The target is 3-hydroxyanthranilate 3,4-dioxygenase from Bacillus cereus, an enzyme of tryptophan breakdown. Its binding site is mostly loops, flanked by strands, and mixes nonpolar and charged side chains.

The target's sequence: MSKTLQSFNLLKWIDENKELLKPPVNNKVIWQDSEFIAMILGGPNRRRDFHVDPSDEFFYQIKGECYVECITEEGKREVVTVKEGDVFMLPAMVPHSPHRVANTYGLVIERKRSQGELEDFVWFCDECNHEMHRVRVQLSDIEKQVKEAIHSFNSNKEIRACKNCGHIMPEEVEEWKCE

The starting design, a helical minibinder of 74 residues: MTTYQNFYSDLLNRLLARPEPTESDRRKARFTFRAMARDGIRLEDLRFFDRDGEEIEDPTVRERFIAAIEELAA

Co-folded model of the target and the binder:
């Protein structure tokens, strides 16, 4: 019988579930029966897509640092470093790409989506920041939808070629380097 | 009338309904404009709804909503 009002120790849960927090999954929902979705994210991750969604995203770094690459209002890339113990609130609709290295763990809380809400996976050129590709989904099966979106970019060299500057984005993403 | 137009309409109407917009609300509006521009969607393409959920078709009322959204994102 499930218990209706119950806590659990998050650090113990992380320790017991470390293997699920590595590639290819990296991400585990720890609470979903609520108006929020709470997830633990580990690393490394090797994605270059930016996510644009209608939810604020709350970040808390439990262990190690996370680097949230954002596209500013001026169209430039800036990195928000979320140090161990830091919190960060990413506003809805800001394009962002969180980068995580091995043996780091963070908590991310998002709002459940309402019917009709959409979100984008977007690729920007590494050299000139021109928008190269965009896939829009209405969230229903996030793992499948994310996988299909990433495949649509990586599998097509013509899509990976920037129409503004000619740079060809690599199929594989290099490991994020900390400063 | 597309799903993208409906999405942006709902998002901006929700922001506009807040009695005292914060800087975060204004930032969300500005980033929504950037997303709309990427889709080729203009404010004139949006739909607006009254409190009963009925679409507002009066051009004068629509103009007031558009101006209010522009002010939000200013």
């Amino acid at each position: 019988m499930s218990k209706t009002l119950q806590s659990f120790n998050l650090l113990k849960w992380i320790d017991e579930n470390k293997e699920l927090l590595k590639p290819p999954v990296n991400n585990k929902v720890i609470w979903q029966d609520s108006e929020f979705i709470a997830m633990i994210l580990g690393g490394p991750n090797r994605r270059r897509d930016f996510h644009v969604d209608p939810s604020d995203e709350f970040f808390y770094q439990i262990k190690g640092e996370c680097y949230v690459e954002c596209i500013t209002e001026e169209g430039k890339r800036e990195v928000v470093t979320v140090k161990e113990g830091d919190v960060f609130m990413l506003p809805a609709m800001v394009p962002h790409s969180p980068h995580r290295v091995a043996n780091t763990y963070g908590l991310v809380i998002e709002r459940k989506r309402s019917q009709g809400e959409l979100e984008d996976f977007v690729w920007f050129c590494d050299e000139c920041n021109h928008e190269m590709h965009r896939v829009r989904v209405q969230l229903s099966d996030i793992e499948k939808q994310v996988k299909e979106a990433i495949h649509s970019f990586n599998s097509n060299k013509e899509i990976r070629a920037c129409k503004n500057c000619g740079h060809i984005m690599p199929e594989e993403v290099e490991e994020w380097k900390c400063e | 009338m597309t799903t993208y137009q409906n999405f942006y309409s709902d998002l901006l109407n929700r922001l506009l309904a807040r009695p005292e917009p914060t800087e975060s609300d204004r930032r969300k509006a500005r980033f929504t404009f950037r997303a709309m521009a990427r889709d080729g969607i203009r404010l004139e393409d949006l739909r607006f709804f009254d409190r009963d959920g009925e679409e507002i078709e009066d051009p004068t009322v629509r103009e007031r909503f558009i101006a209010a959204i522009e002010e939000l994102a200013a």

The binder's first helix lies near target Pro54, Glu117 and Leu118. Its second runs past target Asp56, Glu73, the Pro91–Pro95 loop, Arg134 and Arg136. Every structure and binding outcome here comes from prediction, not experiment. Each round mutates the baseline, meaning the best binder so far.

## Round 1: positions 4 and 39

In which direction does Tyr4→Phe/Asp39→Glu push binding? Nowhere much, by prediction, so the baseline stays. In the first helix, Phe4 rests against target Leu118 and Arg136 as tyrosine did, suggesting the hydroxyl is dispensable. In the second, Glu39 keeps a salt bridge to target Arg136 but gives up the one to Arg134.

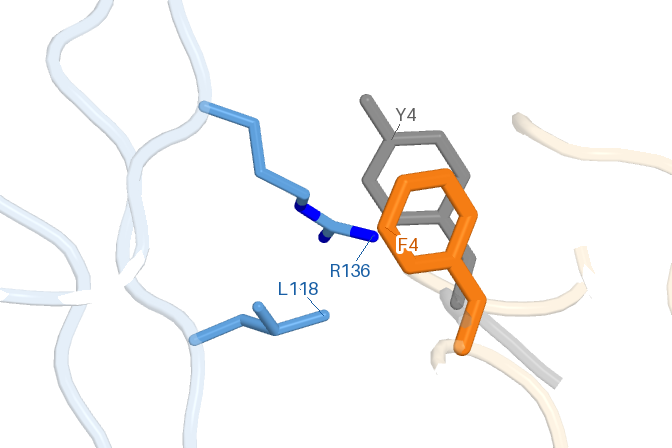
Tyr4→Phe beside target Leu118 and Arg136, with the old side chain gray, the new one orange and the target's residues blue. The close-ups each come from a single predicted structure, whose polar contacts are dashed; the description keeps to bonds found in a majority of the models.

## Round 2: positions 28 and 31

Would you estimate that Lys28→Asn/Phe31→Leu strengthens, weakens or preserves binding? It weakens it greatly, by this estimate, and the binder cannot be placed reliably. Both positions lie in the second helix, where Lys28 paired with target Asp56 and Phe31 covered target Ile71–Glu73 and Met93–Pro95. Losing either the charge or the broad ring could be responsible.

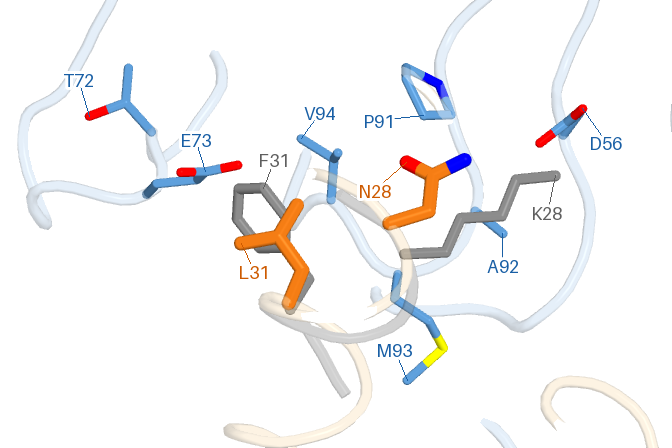
Lys28→Asn/Phe31→Leu with target Asp56, Glu73 and Pro91–Val94.

## Round 3: position 27

True or false: Arg27→Leu makes the binder weaker? False, it is predicted to become much stronger, and this is the new baseline. Arginine only grazed target Glu73 and Pro91, whereas leucine settles against both and against Val94. A compact nonpolar side chain probably suits this patch better than a long, charged one that is costly to strip of water.

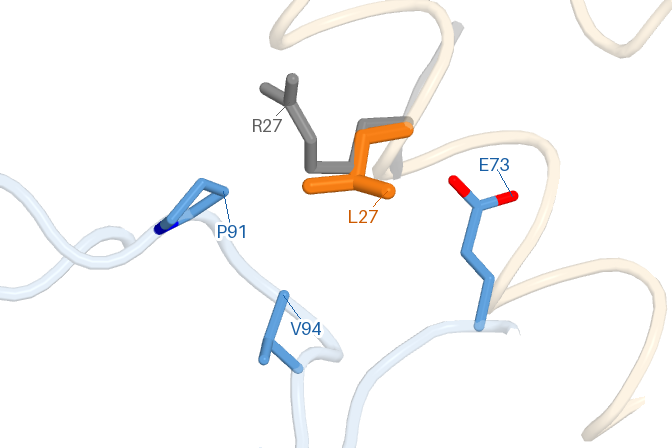
Arg27→Leu with target Glu73, Pro91 and Val94.

## Round 4: positions 3, 7 and 63

How does Thr3→Pro/Phe7→His/Glu63→Arg alter the interaction? The predicted interaction is diminished, and the baseline stands. Pro3 loosens threonine's contact with target Leu118. His7 gains a hydrogen bond to that leucine's backbone but loses phenylalanine's contact with target Glu117, and a polar ring may suit this largely nonpolar spot less well. Position 63, in the third helix, has no lasting target contact either way.

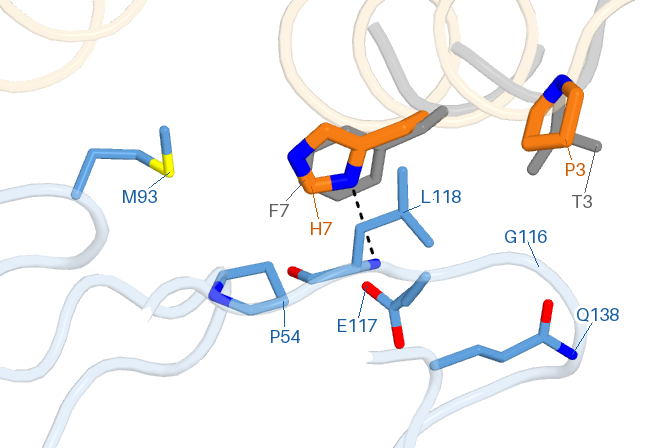
Thr3→Pro/Phe7→His near target Pro54, Glu117 and Leu118.

## Round 5: positions 8, 34 and 39

Is the Tyr8→Ile/Arg34→Val/Asp39→Asn variant a stronger binder than the baseline? No, it is predicted to be far weaker, with no dependable placement. Tyr8 had hydrogen-bonded to target Arg136, Asp39 had formed a salt bridge with it, and Arg34 had bonded to the backbone of target Glu73. Stripping these polar anchors together may be too much, though their shares cannot be separated.

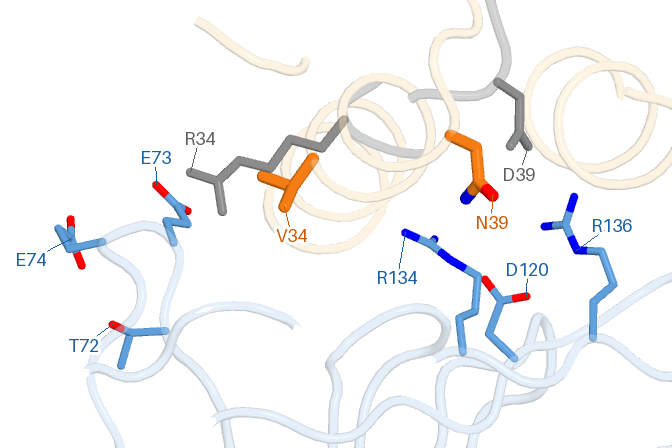
Arg34→Val/Asp39→Asn near target Glu73, Arg134 and Arg136.

## Round 6: position 34

In which direction does Arg34→Gln push binding? Predicted binding stays put, and so does the baseline. Glutamine keeps the hydrogen bond to the backbone of target Glu73, although it no longer leans on that residue, and binder Leu27 slips off target Val94. A neutral hydrogen-bond donor seems sufficient here.

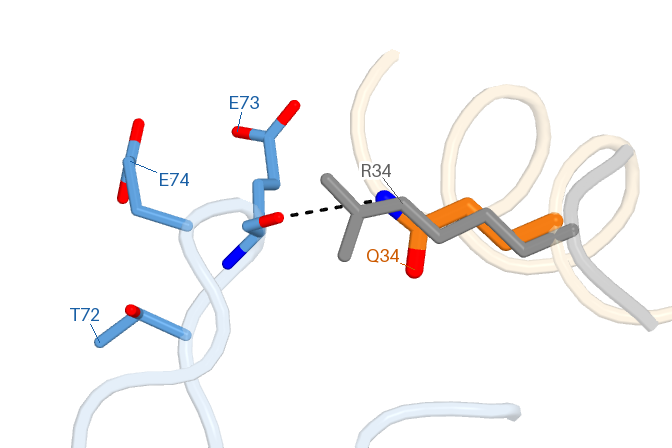
Arg34→Gln beside target Thr72, Glu73 and Glu74.

## Round 7: positions 4, 11 and 31

What is your best estimate for Tyr4→Arg/Leu11→Phe/Phe31→Val: stronger, weaker or unchanged? Much weaker, by this estimate, and no trustworthy complex emerges. Arg4 would bring positive charge near target Arg136, Phe11 adds bulk where leucine met target Met93, and valine is probably too small to cover the surface Phe31 did. Any of these could contribute.

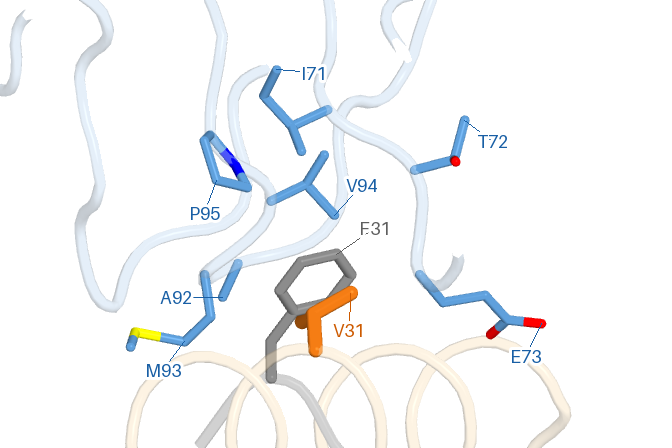
Phe31→Val among target Ile71–Glu73 and Ala92–Pro95.

## Round 8: positions 31 and 33

True or false: Phe31→Tyr/Phe33→Val weakens the binder? False, its predicted binding is stronger, and both mutations enter the baseline. Tyr31 retains the ring's contacts with target Thr72, Glu73 and Met93–Pro95 while adding hydrogen bonds to the backbone of Ile71 and Glu73. That is the likelier source of the gain, since position 33 has no steady target contact, but neither mutation is tested alone.

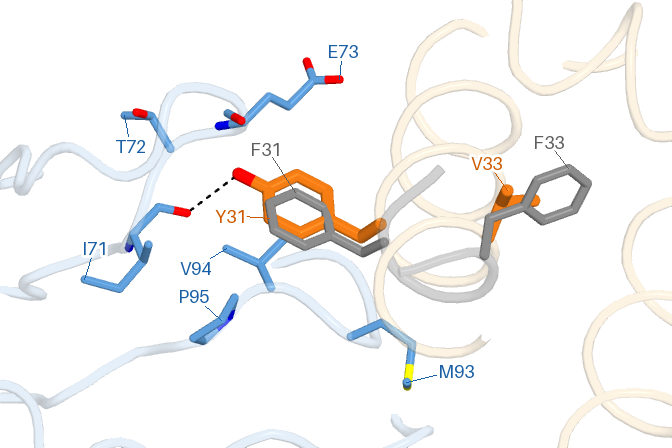
Phe31→Tyr/Phe33→Val with target Ile71–Glu73 and Met93–Pro95.

## Round 9: positions 28 and 30

How does Lys28→Met/Arg30→Asn alter the interaction? It is sharply diminished in the prediction, so neither mutation is kept. Met28 touches target Ala92 and Met93 but cannot replace lysine's salt bridge to Asp56. Asn30 still meets target Glu73, without arginine's salt bridge, and binder Leu27 leaves target Pro91. These target acids appear to want positive partners.

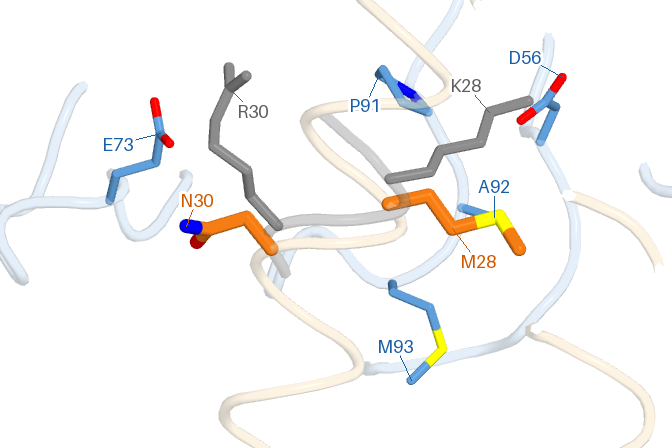
Lys28→Met/Arg30→Asn with target Asp56, Glu73 and Pro91–Met93.

## Round 10: positions 3, 4 and 18

Is the Thr3→Pro/Tyr4→Glu/Arg18→Glu variant a stronger binder than the baseline? Yes, it is computed to be stronger, and it becomes the baseline. Glu4 stays against target Leu118 and turns a simple contact with Arg136 into a salt bridge, a plausible reason for the gain. Binder Leu11 also reaches target Pro54. Pro3 only brushes target Leu118, and loop position 18 has no consistent contact, though either could act indirectly.

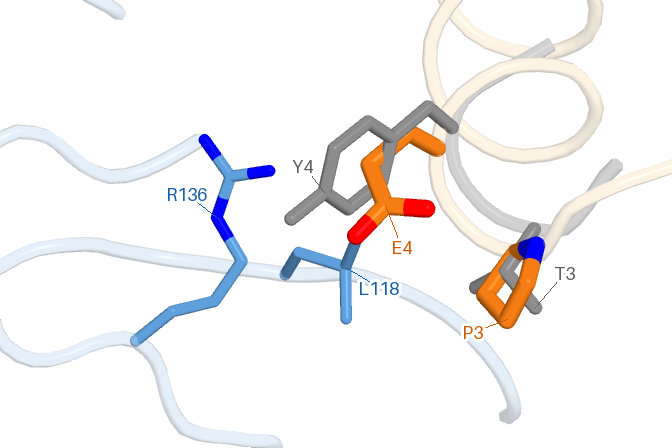
Thr3→Pro/Tyr4→Glu beside target Leu118 and Arg136.

## Round 11: positions 7, 28 and 39

In which direction does Phe7→Tyr/Lys28→Asp/Asp39→Glu push binding? Steeply downward, by prediction, leaving the binder's position uncertain. Asp28 would put a negative charge where lysine paired with target Asp56, making it the leading suspect. Glu39 was tolerated in round 1, while Tyr7 adds a hydroxyl that may fit poorly among target Pro54, Met93 and Leu118.

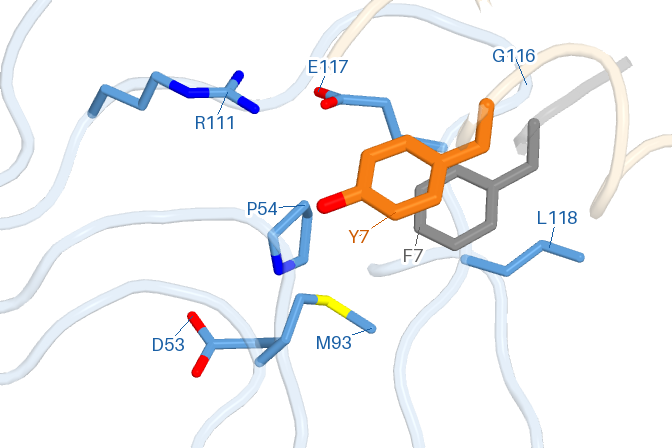
Phe7→Tyr among target Pro54, Met93, Glu117 and Leu118.

## Round 12: positions 4, 7 and 28

Would you expect Glu4→Ile/Phe7→Met/Lys28→Leu to strengthen, weaken or preserve binding? It weakens it markedly, by this estimate. Ile4 and Leu28 still touch the target but forfeit the salt bridges to its Arg136 and Asp56. Met7 misses target Met93, and binder Arg14 loses its pairing with target Glu117. Nonpolar contact seems a poor substitute for these matched charges.

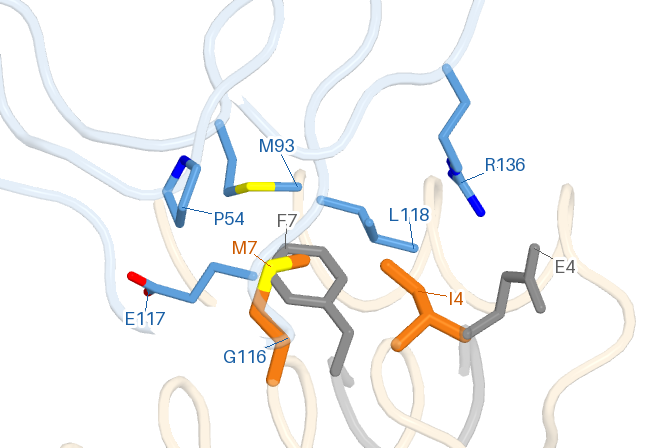
Glu4→Ile/Phe7→Met near target Pro54, Met93, Leu118 and Arg136.

## Round 13: positions 8 and 39

True or false: Tyr8→Phe/Asp39→Ser makes the binder weaker? True, it is predicted to be far weaker, and no convincing arrangement is found. Tyr8 only skims target Arg136 in this baseline, whereas Asp39 forms a salt bridge with it. Losing the acid is thus the more likely cause, although position 8 changes too, as it did in round 5.

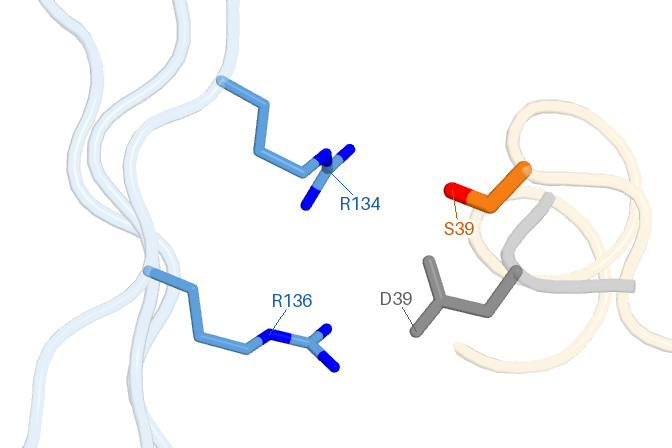
Asp39→Ser near target Arg134 and Arg136.

## Round 14: position 34

How does Arg34→Gln alter the interaction on the present baseline? It leaves the predicted interaction essentially unaltered, and Arg34 stays. Glutamine again holds the backbone of target Glu73 while making less contact with that residue, and binder Leu11 drifts off target Pro54. As in round 6, the positive charge looks optional.

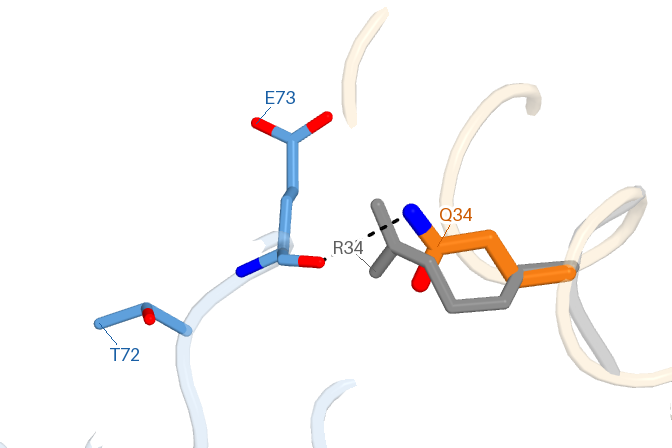
Arg34→Gln beside target Thr72 and Glu73.

## Round 15: positions 3 and 28

Is the Pro3→Arg/Lys28→His variant a stronger binder than the baseline? No, it is modelled as much weaker. Arg3 makes fuller contact with target Leu118, but His28 shifts from target Pro91 toward Met93 and forms no salt bridge with Asp56. Histidine, shorter and mostly uncharged, is probably a poor stand-in for lysine.

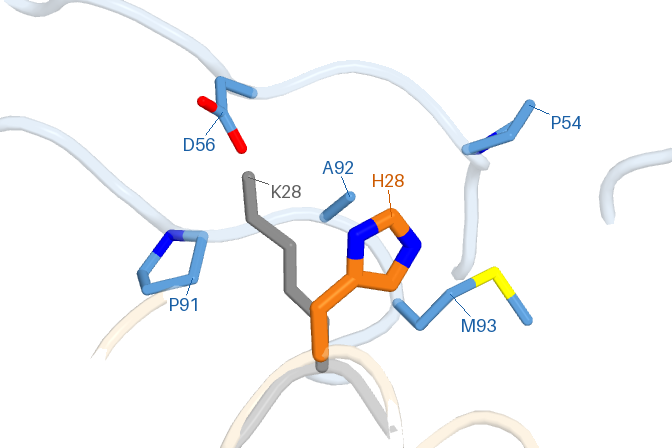
Lys28→His with target Asp56 and Pro91–Met93.

## Round 16: positions 11, 31 and 35

In which direction does Leu11→Glu/Tyr31→Arg/Ala35→Gln push binding? Far downward, the prediction says. Glu11 trades contact with target Pro54 and Met93 for a likely repulsion from Glu117, which also loses its salt bridge to binder Arg14. Arg31 still bonds to the backbone of target Ile71 but abandons Thr72, Glu73 and Pro95. Gln35, like alanine, touches the target only lightly.

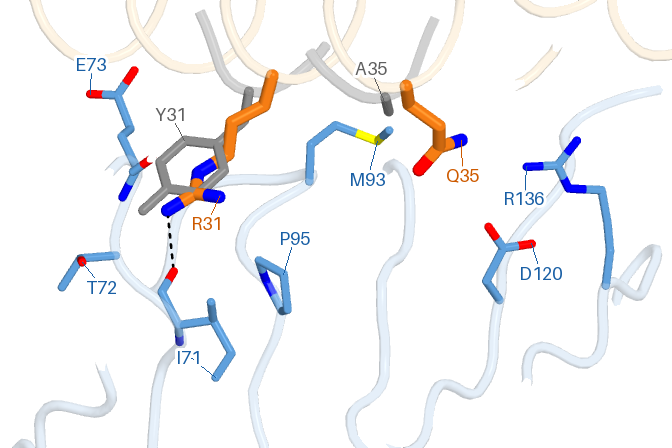
Tyr31→Arg/Ala35→Gln near target Ile71–Glu73, Met93, Pro95 and Arg136.

## Round 17: positions 7, 30 and 31

What is your best estimate for Phe7→His/Arg30→Lys/Tyr31→Glu: stronger, weaker or unchanged? Far weaker, by this estimate, so the baseline holds. His7 bonds to the backbone of target Leu118 but leaves Pro54 and Met93. Lys30, though positive, loses the salt bridge to target Glu73. Glu31 retains only target Met93 and Val94, without tyrosine's hydrogen bonds. Losing both of the original aromatic side chains probably contributes.

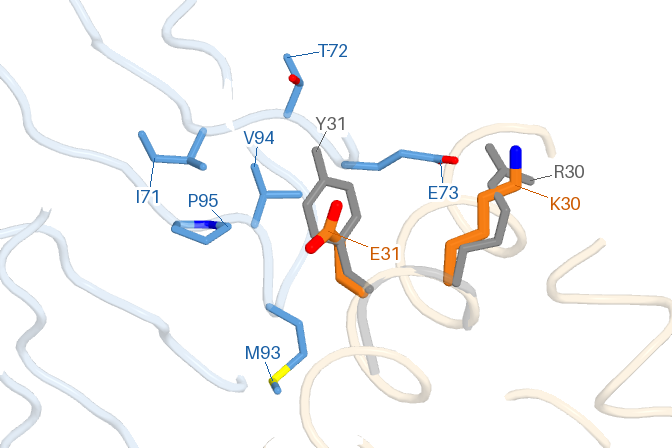
Arg30→Lys/Tyr31→Glu with target Ile71–Glu73 and Met93–Pro95.

## What the target wants

The best design is that of round 10, carrying Thr3→Pro/Tyr4→Glu/Arg18→Glu/Arg27→Leu/Phe31→Tyr/Phe33→Val. It is predicted to bind far better than the start, with a confidently modelled interface.

Its sequence: MTPEQNFYSDLLNRLLAEPEPTESDRLKARYTVRAMARDGIRLEDLRFFDRDGEEIEDPTVRERFIAAIEELAA

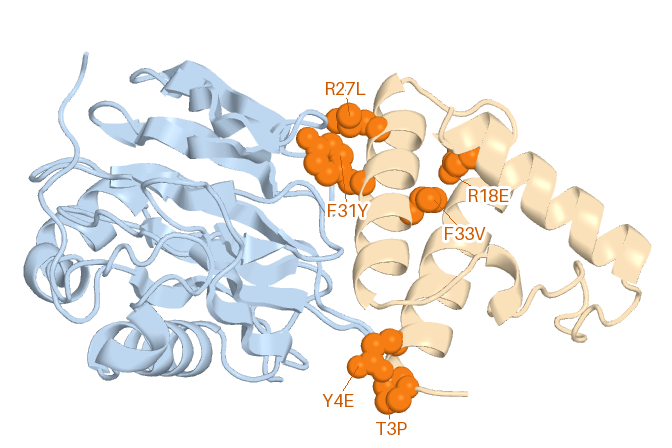
The whole final complex, with the target pale blue, the binder pale orange and side chains that differ from the start as orange spheres.

The predictions favor nonpolar cover for the target's Pro91–Pro95 loop and nearby Pro54. Binder Leu27, against target Pro91, is the one gain traced to a single mutation. Binder position 31 favors an aromatic ring, apparently best as tyrosine, which also bonds to the backbone of target Ile71 and Glu73. Binder Phe7 and Leu11 cover target Pro54 and Met93.

Around this core, the predictions favor matched charges: binder Lys28 for target Asp56, Arg30 for Glu73, Arg14 for Glu117, and acids at binder positions 4 and 39 for target Arg136. Binder position 34 accepts arginine or glutamine, both hydrogen-bond donors to the target's backbone.

The predictions disfavor replacing binder Lys28, neutralizing position 39, putting a smaller or charged side chain at 31, or making 7 and 11 polar. Those changes always came with other mutations, so each warning is an inference from the variants that carried it.